The target is a bacterial cupin type-1 domain-containing protein, or possibly one domain of it: MLNVLQGIPYQAEGMGKRKLVDEKHLLVMQIALRAGQAVPQHNANSNVHLLVLSGEVTVTIDNDGHMLKQGDLLAVAFKSAMSIKNIGAQEATFLVIKTPNPCEMQK

The starting binder is an antibody Fv: VH: QVQLVQSGAEVKKPGASVKVSCKASGYTFTDYTIVWVRQAPGQGLEWMGDLKPKSDWTFYSENFKGRVTMTRDTSTSTVYMELSSLRSEDTAVYYCARARPNGSLFDHWGQGTLVTVSS VL: DIQMTQSPSSLSASVGDRVTITCQASQDIIDWLSWYQQKPGKAPKLLIYYAGQLEDGVPSRFSGSGSGQDYTLTISSLQPEDFATYYCLQDFQKPLTFGQGTKLEIK

In silico complex, binder last:
């Protein structure tokens, strides 16, 4: 049993992260952002759902902005350009849920 | 406490197969991915593939696909890597390593197994 | 496939020197990068994970930095036991790929 609210990997420099599940049909990662930290833009390598566990983040998907707060769940389609930034004053952590595992998406 | 102990060195002829074992101890075997990495003499590290003992999910590098098979025996906490149709280029040290449950961080490595392929 | 290119291929330095080794990815790997040390005849040893996190038991003279495609391993004050070959590894997506290695020799 894994409690994702324990040992959250906040970092002084750059984003914190850890993989929580790494299986054929499911990859779950946790990202931890202090105020002002970001996940740089990249293309989604699977079908993604973002679930905010605490704090708030701004997610940009193909130039469309979304403000996510605790409990919000947002879908991001495969190959979409995605970036995430914590523009607030507090720490934020969220799950990145990928189905299937990116290595099974093959293209 | 965590240990990965590999089978001993092997000498093989071209065209043969080799099966290297990796016995895990000191942790819950089914919670960690086992990865195989090889290193030819004087060369860098090459990822071969991995096996998740709980789900029996394997994923192989394309460089070895069709020639490599990874299996496990959960009752003995052992992973096996079998490489077939051996060539002289397959002469290398073969390592097993443990990846942390939630990543590809190879925090413990076996001692390595030298496989020599010669005519 | 993600190509990892290390620089330099080899390096000579004196005890007490500050040493930097770089690793460049062919695409953004979002800090999914680790550094390994390998001494002759031994298995590799994990030093740094998630680009900048120091593995337990690794001396604090080792540090990692960088983001996106460009990552750096720094040894702030070289010690005699740091003579080794250093490898980066990306685990953003499979196939997992190592850099070609940097051999560090002590003058």
């Amino acid at each position: 049993m894994l409690n994702v609210l324990q040992g959250i990997p906040y970092q002084a420099e750059g984003m914190g992260k850890r993989k929580l599940v790494d299986e054929k049909h499911l990859l779950v990662m946790q990202i931890a952002l202090r105020a002002g930290q970001a996940v740089p833009q990249h293309n989604a390598n699977s079908n993604v759902h973002l679930l905010v566990l605490s704090g708030e983040v701004t997610v940009t998907i193909d130039n469309d902005g979304h403000m996510l707060k605790q409990g919000d769940l947002l879908a991001v389609a495969f190959k979409s350009a995605m970036s995430i930034k914590n523009i607030g004053a507090q720490e934020a952590t969220f799950l990145v849920i990928k189905t299937p595992n990116p290595c099974e998406m093959q293209k | 406490q965590v240990q990965l102990v590999q089978s001993g060195a092997e000498v093989k002829k071209p065209g043969a197969s080799v099966k290297v074992s990796c016995k895990a101890s000191g942790y819950t075997f089914t919670d960690y991915t086992i990865v195989w990495v090889r290193q030819a003499p004087g060369q860098g590290l090459e990822w071969m593939g991995d096996l998740k003992p709980k789900s029996d999910w394997t994923f192989y590098s394309e460089n070895f696909k069709g020639r490599v098979t990874m299996t496990r025996d959960t009752s003995t906490s052992t992973v096996y890597m079998e490489l077939s149709s051996l060539r002289s280029e397959d002469t290398a040290v073969y390592y097993c390593a443990r990846a942390r449950p939630n990543g590809s961080l190879f925090d413990h490595w076996g001692q390595g197994t030298l496989v020599t392929v010669s005519s | 496939d993600i190509q990892m290119t290390q620089s330099p291929s080899s390096l000579s330095a004196s005890v007490g020197d500050r040493v930097t080794i770089t690793c460049q990815a062919s695409q953004d790997i979002i800090d999914w990068l680790s550094w390994y040390q390998q001494k002759p005849g031994k298995a590799p040893k994990l030093l740094i994970y998630y680009a900048g996190q120091l593995e337990d038991g690794v001396p604090s003279r080792f540090s990692g930095s960088g983001s996106g495609q460009d990552y750096t391993l720094t040894i702030s004050s070289l010690q005699p036991e740091d003579f080794a070959t250093y490898y980066c590894l990306q685990d953003f997506q499979k196939p997992l790929t190592f850099g070609q290695g940097t051999k560090l020799e002590i003058k």

The site centers on a target strand carrying Lys17, Arg18 and Lys19, followed by acidic Asp22 and Glu23, then Lys24. Target His42, Asn45 and the helical Cys103 also take part. Binder residues are marked heavy or light and numbered sequentially along each chain. All structures and effects come from comparing computer predictions of the interface, not from measurement. Each design is compared with its parent, the best so far, and only an improvement is carried forward.

What does light p.Phe92Trp/p.Gln93Glu do in CDR-L3? It is expected to enhance affinity, and both mutations are kept. Light Phe92 only grazes target His42 and Asn45, whereas tryptophan rests against both, plausibly because its broader ring reaches farther. Light Glu93 keeps the hydrogen bond to target Asn45 and adds packing there. Either mutation could supply the gain.

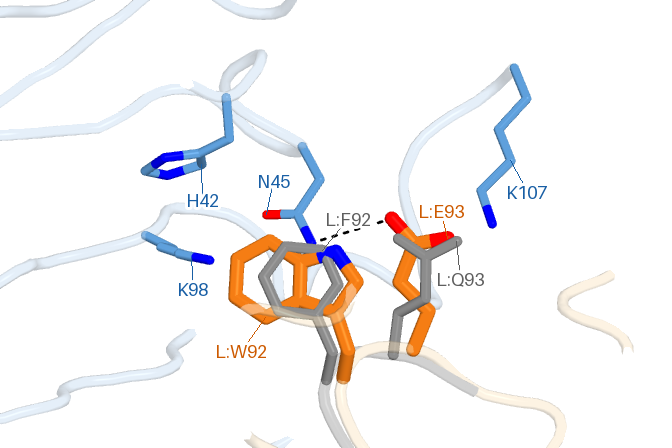
Light p.Phe92Trp/p.Gln93Glu is shown near target His42 and Asn45, with old side chains gray, new ones orange and target residues blue. In every panel, a dashed line is a polar contact in that particular model; only those that persist from model to model count as bonds in the text.

How does heavy p.Lys52His/p.Phe59Ile fare in CDR-H2? Predicted affinity falls. Heavy His52 still bonds to the backbone of target Asp22, but this shorter, mostly neutral residue loses lysine's salt bridge there and its contact with target Glu23. Heavy Ile59 still meets target Cys103, so the lost charge pair is one likely cause.

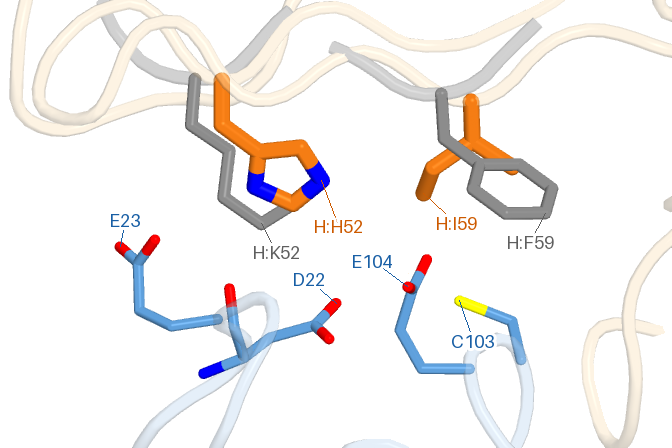
Heavy p.Lys52His/p.Phe59Ile is shown with target Asp22, Glu23 and Cys103.

What follows from heavy p.Pro101Thr/light p.Ile30Thr, in CDR-H3 and CDR-L1? The calculation strongly disfavors it. In the parent, light Ile30 lies against target Met15 and His42, while heavy Pro101 skims target Lys19. The new complex cannot be placed reliably, so lost nonpolar bulk and a looser loop are only possible explanations.

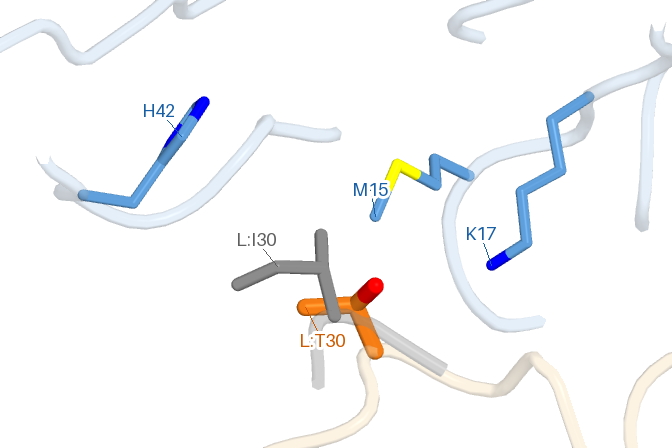
Light p.Ile30Thr is shown with target Met15, Lys17 and His42.

How does the interface respond to heavy p.Ser55Asp/light p.Asp31Gln, in CDR-H2 and CDR-L1? Predicted binding is greatly reduced. Heavy Ser55 hydrogen-bonds to target Glu23, but aspartate finds no lasting partner, and heavy Lys52 loses its salt bridge to target Asp22. Repulsion from this acidic patch may outweigh the new bond from light Gln31 to the backbone of target Met15.

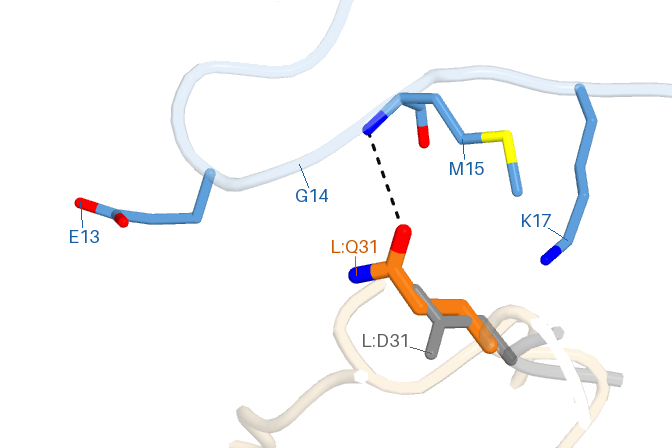
Light p.Asp31Gln is shown with target Met15 and Lys17.

What comes of heavy p.Trp57Glu/light p.Lys94Arg, in CDR-H2 and CDR-L3? Predicted affinity rises, making this the parent. Heavy Glu57 gives up tryptophan's packing against target Lys24, Asn101 and Cys103 but bonds to the Lys24 backbone, and heavy Thr58 and Phe59 gain contacts nearby. Light Arg94 stays against target Cys103 and adds a salt bridge to target Asp22. Together, these gains apparently outweigh placing heavy Glu57 near the like-charged target Glu23.

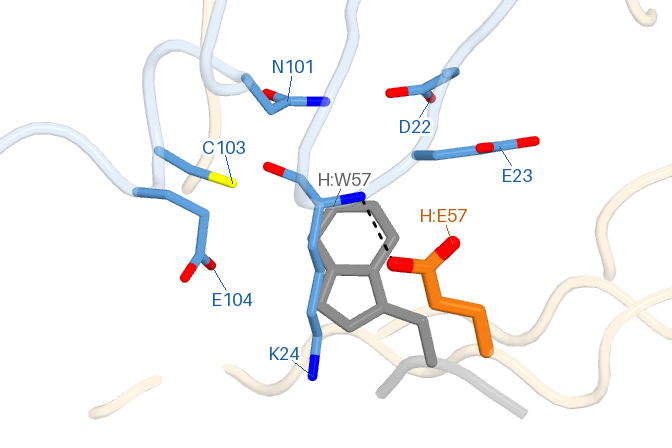
Heavy p.Trp57Glu is shown with target Glu23, Lys24, Asn101 and Cys103.

What happens with heavy p.Pro101Val/light p.Asp31Tyr? The design is a far poorer predicted binder. Light Asp31 bonds through its backbone to target Lys17 in the parent, but the new arrangement is too uncertain to read. Both positions have appeared in earlier setbacks, though neither has been changed alone.

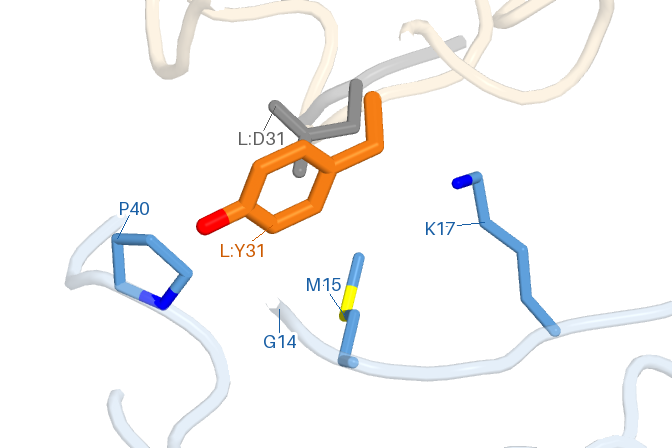
Light p.Asp31Tyr is shown with target Met15, Lys17 and Pro40.

Where does light p.Tyr50His/p.Arg94Asn, in CDR-L2 and CDR-L3, lead? Predicted affinity falls sharply. Light His50 lies against target Lys17 much as tyrosine does. Short, neutral light Asn94 still touches target Cys103, but target Asp22 loses its salt bridges to both light position 94 and heavy Lys52, which may explain the drop.

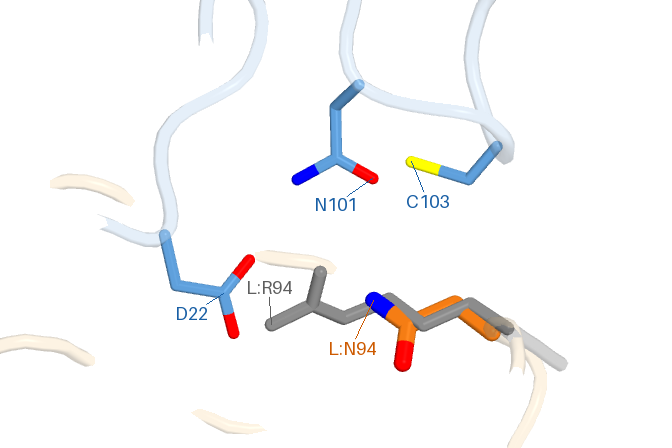
Light p.Arg94Asn is shown with target Asp22 and Cys103.

What is the effect of heavy p.Asn102Trp/light p.Gln53Tyr, in CDR-H3 and CDR-L2? It is expected to reduce affinity greatly. Heavy Trp102 keeps the backbone bond to target Lys19 and extends its packing from target Arg18 to Leu2, Lys19 and Leu20. Light Tyr53 trades a hydrogen bond to target Gln11 for packing there and a bond to the target Glu13 backbone. These richer contacts do not explain the loss.

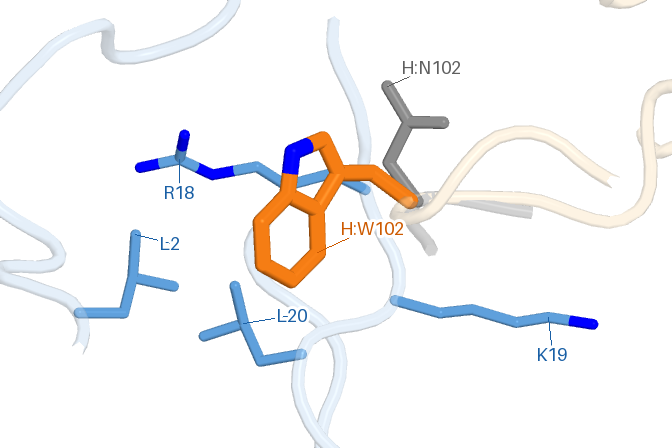
Heavy p.Asn102Trp is shown with target Leu2, Arg18, Lys19 and Leu20.

How does heavy p.Glu57Gln/p.Gly103Arg compare with the parent? It is strongly disfavored by the calculation. Heavy Gln57 removes the like charge beside target Glu23 and keeps the bond to target Lys24. In CDR-H3, heavy Gly103 brushes target Lys19, while arginine finds no stable partner. The contacts give no clear cause, though a bulky cation may suit this basic stretch poorly.

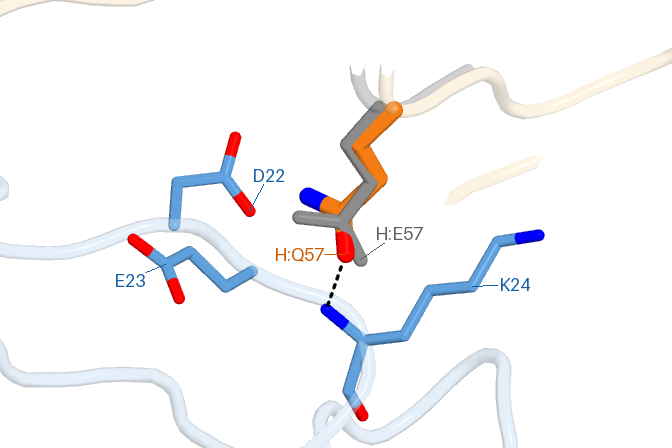
Heavy p.Glu57Gln is shown with target Asp22, Glu23 and Lys24.

What does light p.Ile30Ser/p.Glu93Val bring? Predicted binding is reduced. Small light Ser30 keeps the backbone bond to target Lys17 but loses isoleucine's packing against target Met15 and His42. Light Val93 exchanges polar links to target Asn45 and Lys107 for contact with target Pro102 and Cys103. The backbone bond between heavy Asn102 and target Lys19 also disappears, and any of these losses could matter.

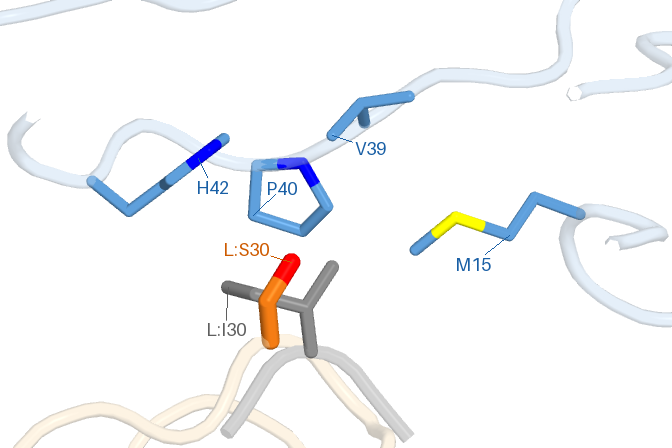
Light p.Ile30Ser is shown with target Met15, Pro40 and His42.

How does CDR-H3 take heavy p.Asn102Gln/p.Gly103Ser? The design is a better predicted binder and becomes the parent. Heavy Gln102 repeats asparagine's contacts with target Arg18 and Lys19, and heavy Ser103 has no lasting contact. The benefit may be indirect: target Lys19 gains a hydrogen bond from heavy Ser104 and a salt bridge with light Asp91. Both also appear in the disfavored heavy Arg103 design, however, so they guarantee nothing.

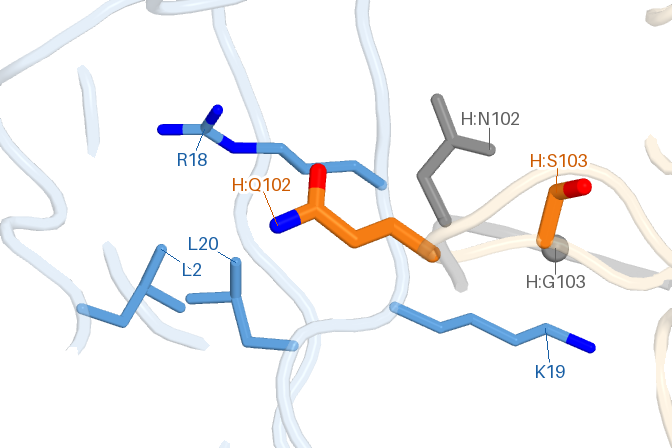
Heavy p.Asn102Gln/p.Gly103Ser is shown with target Arg18 and Lys19.

What about heavy p.Ile34Met/p.Ala99Glu, in CDR-H1 and CDR-H3? Predicted binding is essentially unchanged. Heavy position 34 stays off the target, while heavy Glu99 forms a salt bridge to target Lys19 that alanine cannot make. Light Trp32 and Asp91 each lose a contact with that lysine, suggesting an even trade.

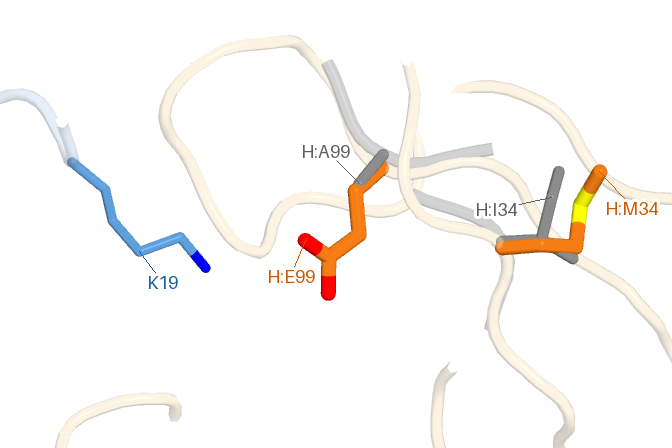
Heavy p.Ile34Met/p.Ala99Glu is shown with target Lys19.

What results from heavy p.Phe59Trp/light p.Asp28Thr, in CDR-H2 and CDR-L1? Predicted affinity holds about level. Heavy Trp59 keeps target Glu23 and Lys24 against its ring but lets go of target Cys103, and heavy Lys52 loses its salt bridge. Light Thr28 meets target His42 more fully than aspartate does, perhaps compensating.

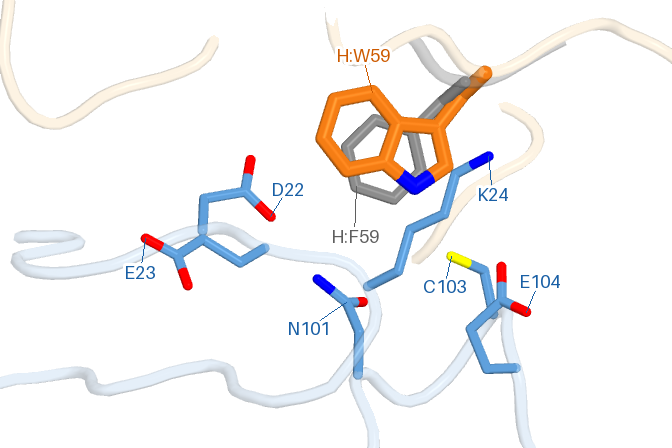
Heavy p.Phe59Trp is shown with target Glu23, Lys24 and Cys103.

How does light p.Tyr50His/p.Trp92Tyr fare? The calculation has no clear preference between it and the parent. Light Tyr92 retains packing against target Asn45 but not His42, and light His50 again rests on target Lys17. Since histidine is tolerated here, light p.Arg94Asn looks the likelier cause of the earlier drop.

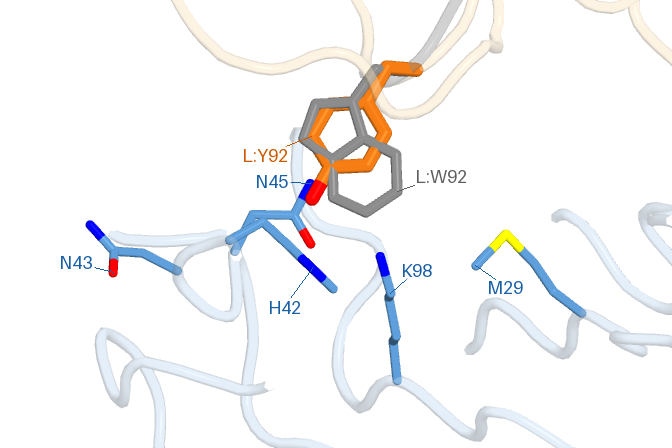
Light p.Trp92Tyr is shown with target His42 and Asn45.

What happens when heavy p.Phe59Ser/light p.Tyr50Asn replaces two rings with small polar groups? Predicted affinity falls. Heavy Ser59 loses the packing against target Glu23, Lys24 and Cys103, and the nearby bonds from heavy Lys52 and Thr58 are partly disrupted. Light Asn50 hydrogen-bonds to target Lys17 instead of lying against it, which seems a poor exchange for the surface lost at both positions.

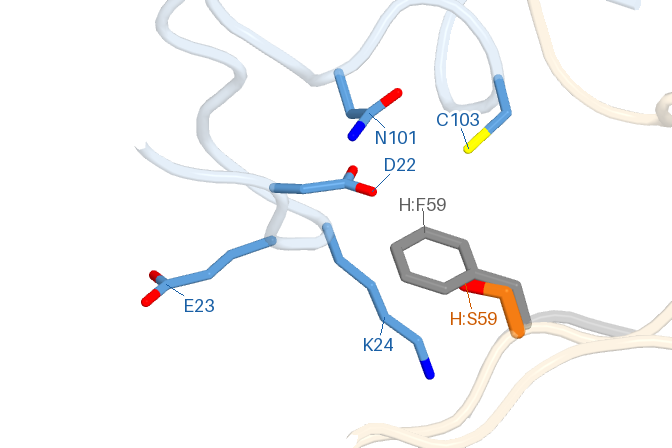
Heavy p.Phe59Ser is shown with target Glu23, Lys24 and Cys103.

Where does heavy p.Ser104Leu/light p.Arg94Tyr, in CDR-H3 and CDR-L3, lead? It leaves predicted binding about the same. Heavy Leu104 cannot make serine's hydrogen bond to target Lys19. Light Tyr94 stays against target Cys103 and replaces the salt bridge to target Asp22 with a hydrogen bond. Set beside the asparagine result, this suggests that reaching that aspartate matters more here than carrying a charge.

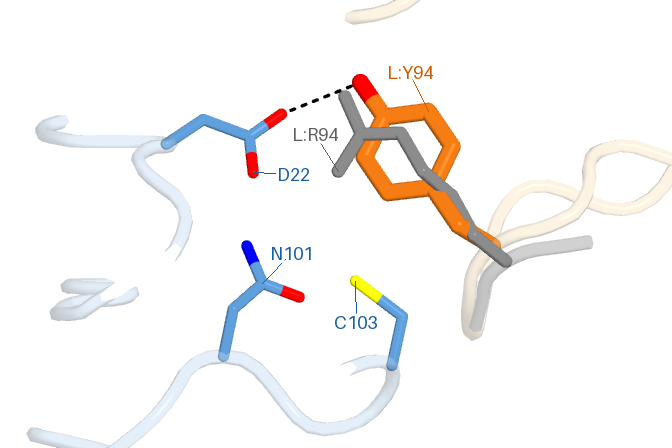
Light p.Arg94Tyr is shown with target Asp22 and Cys103.

What does heavy p.Gln102Glu/light p.Asp28Tyr do? It is expected to reduce affinity. Heavy Glu102 keeps glutamine's contacts, and light Tyr28 settles against target His42. Yet target Lys19 loses its contacts with light Trp32 and Asp91, perhaps because the added negative charge draws it away from them.

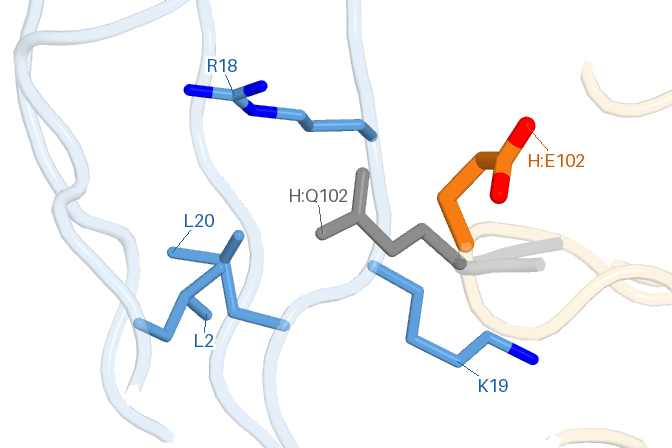
Heavy p.Gln102Glu is shown with target Arg18 and Lys19.

The best design overall carries heavy p.Trp57Glu/p.Asn102Gln/p.Gly103Ser and light p.Phe92Trp/p.Gln93Glu/p.Lys94Arg. It is a far better predicted binder than the start, and its interface is modelled with confidence.

Its sequence is: VH: QVQLVQSGAEVKKPGASVKVSCKASGYTFTDYTIVWVRQAPGQGLEWMGDLKPKSDETFYSENFKGRVTMTRDTSTSTVYMELSSLRSEDTAVYYCARARPQSSLFDHWGQGTLVTVSS VL: DIQMTQSPSSLSASVGDRVTITCQASQDIIDWLSWYQQKPGKAPKLLIYYAGQLEDGVPSRFSGSGSGQDYTLTISSLQPEDFATYYCLQDWERPLTFGQGTKLEIK

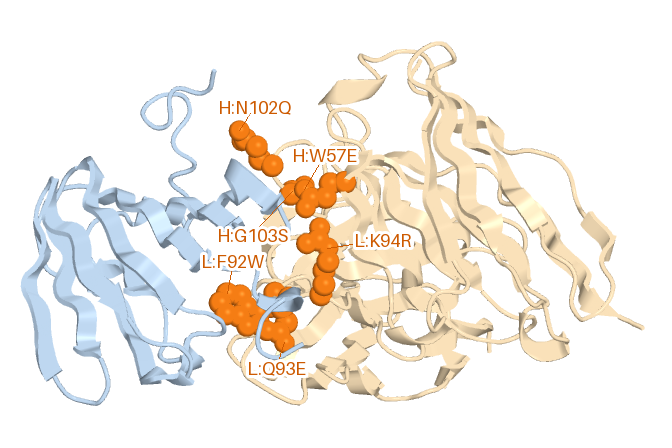
The whole final complex shows the target in pale blue, the binder in pale orange and side chains that differ from the start as orange spheres.

Along the target's basic strand, the predictions favor backbone hydrogen bonds backed by aromatic packing. Light Ile30 and Asp31 bond to target Lys17, while rings at light positions 32 and 50 lie against it. Target Lys19 is held by light Trp32, acidic light Asp91 and the backbone of heavy position 102, where a neutral amide followed by a small residue fares best.

At target Asp22, they favor lysine at heavy 52 and a long hydrogen-bond donor, arginine or tyrosine, at light 94. A ring at heavy 59 covers target Glu23 and Lys24, with heavy Glu57 bonding to the latter's backbone. Around target His42 and Asn45, the preference is for nonpolar bulk at light 30, tryptophan or tyrosine at light 92 and a polar partner such as glutamate at light 93.

Because the mutations come in pairs, the warnings are tentative. The predictions argue against replacing heavy Pro101 or light Asp31, shrinking light Ile30 or heavy Phe59, putting bulky residues at heavy 102 or 103, and adding acids at heavy 55 or 102. Extra contacts alone do not earn a better prediction, and the favored designs keep target Lys17, Lys19 and Asp22 engaged.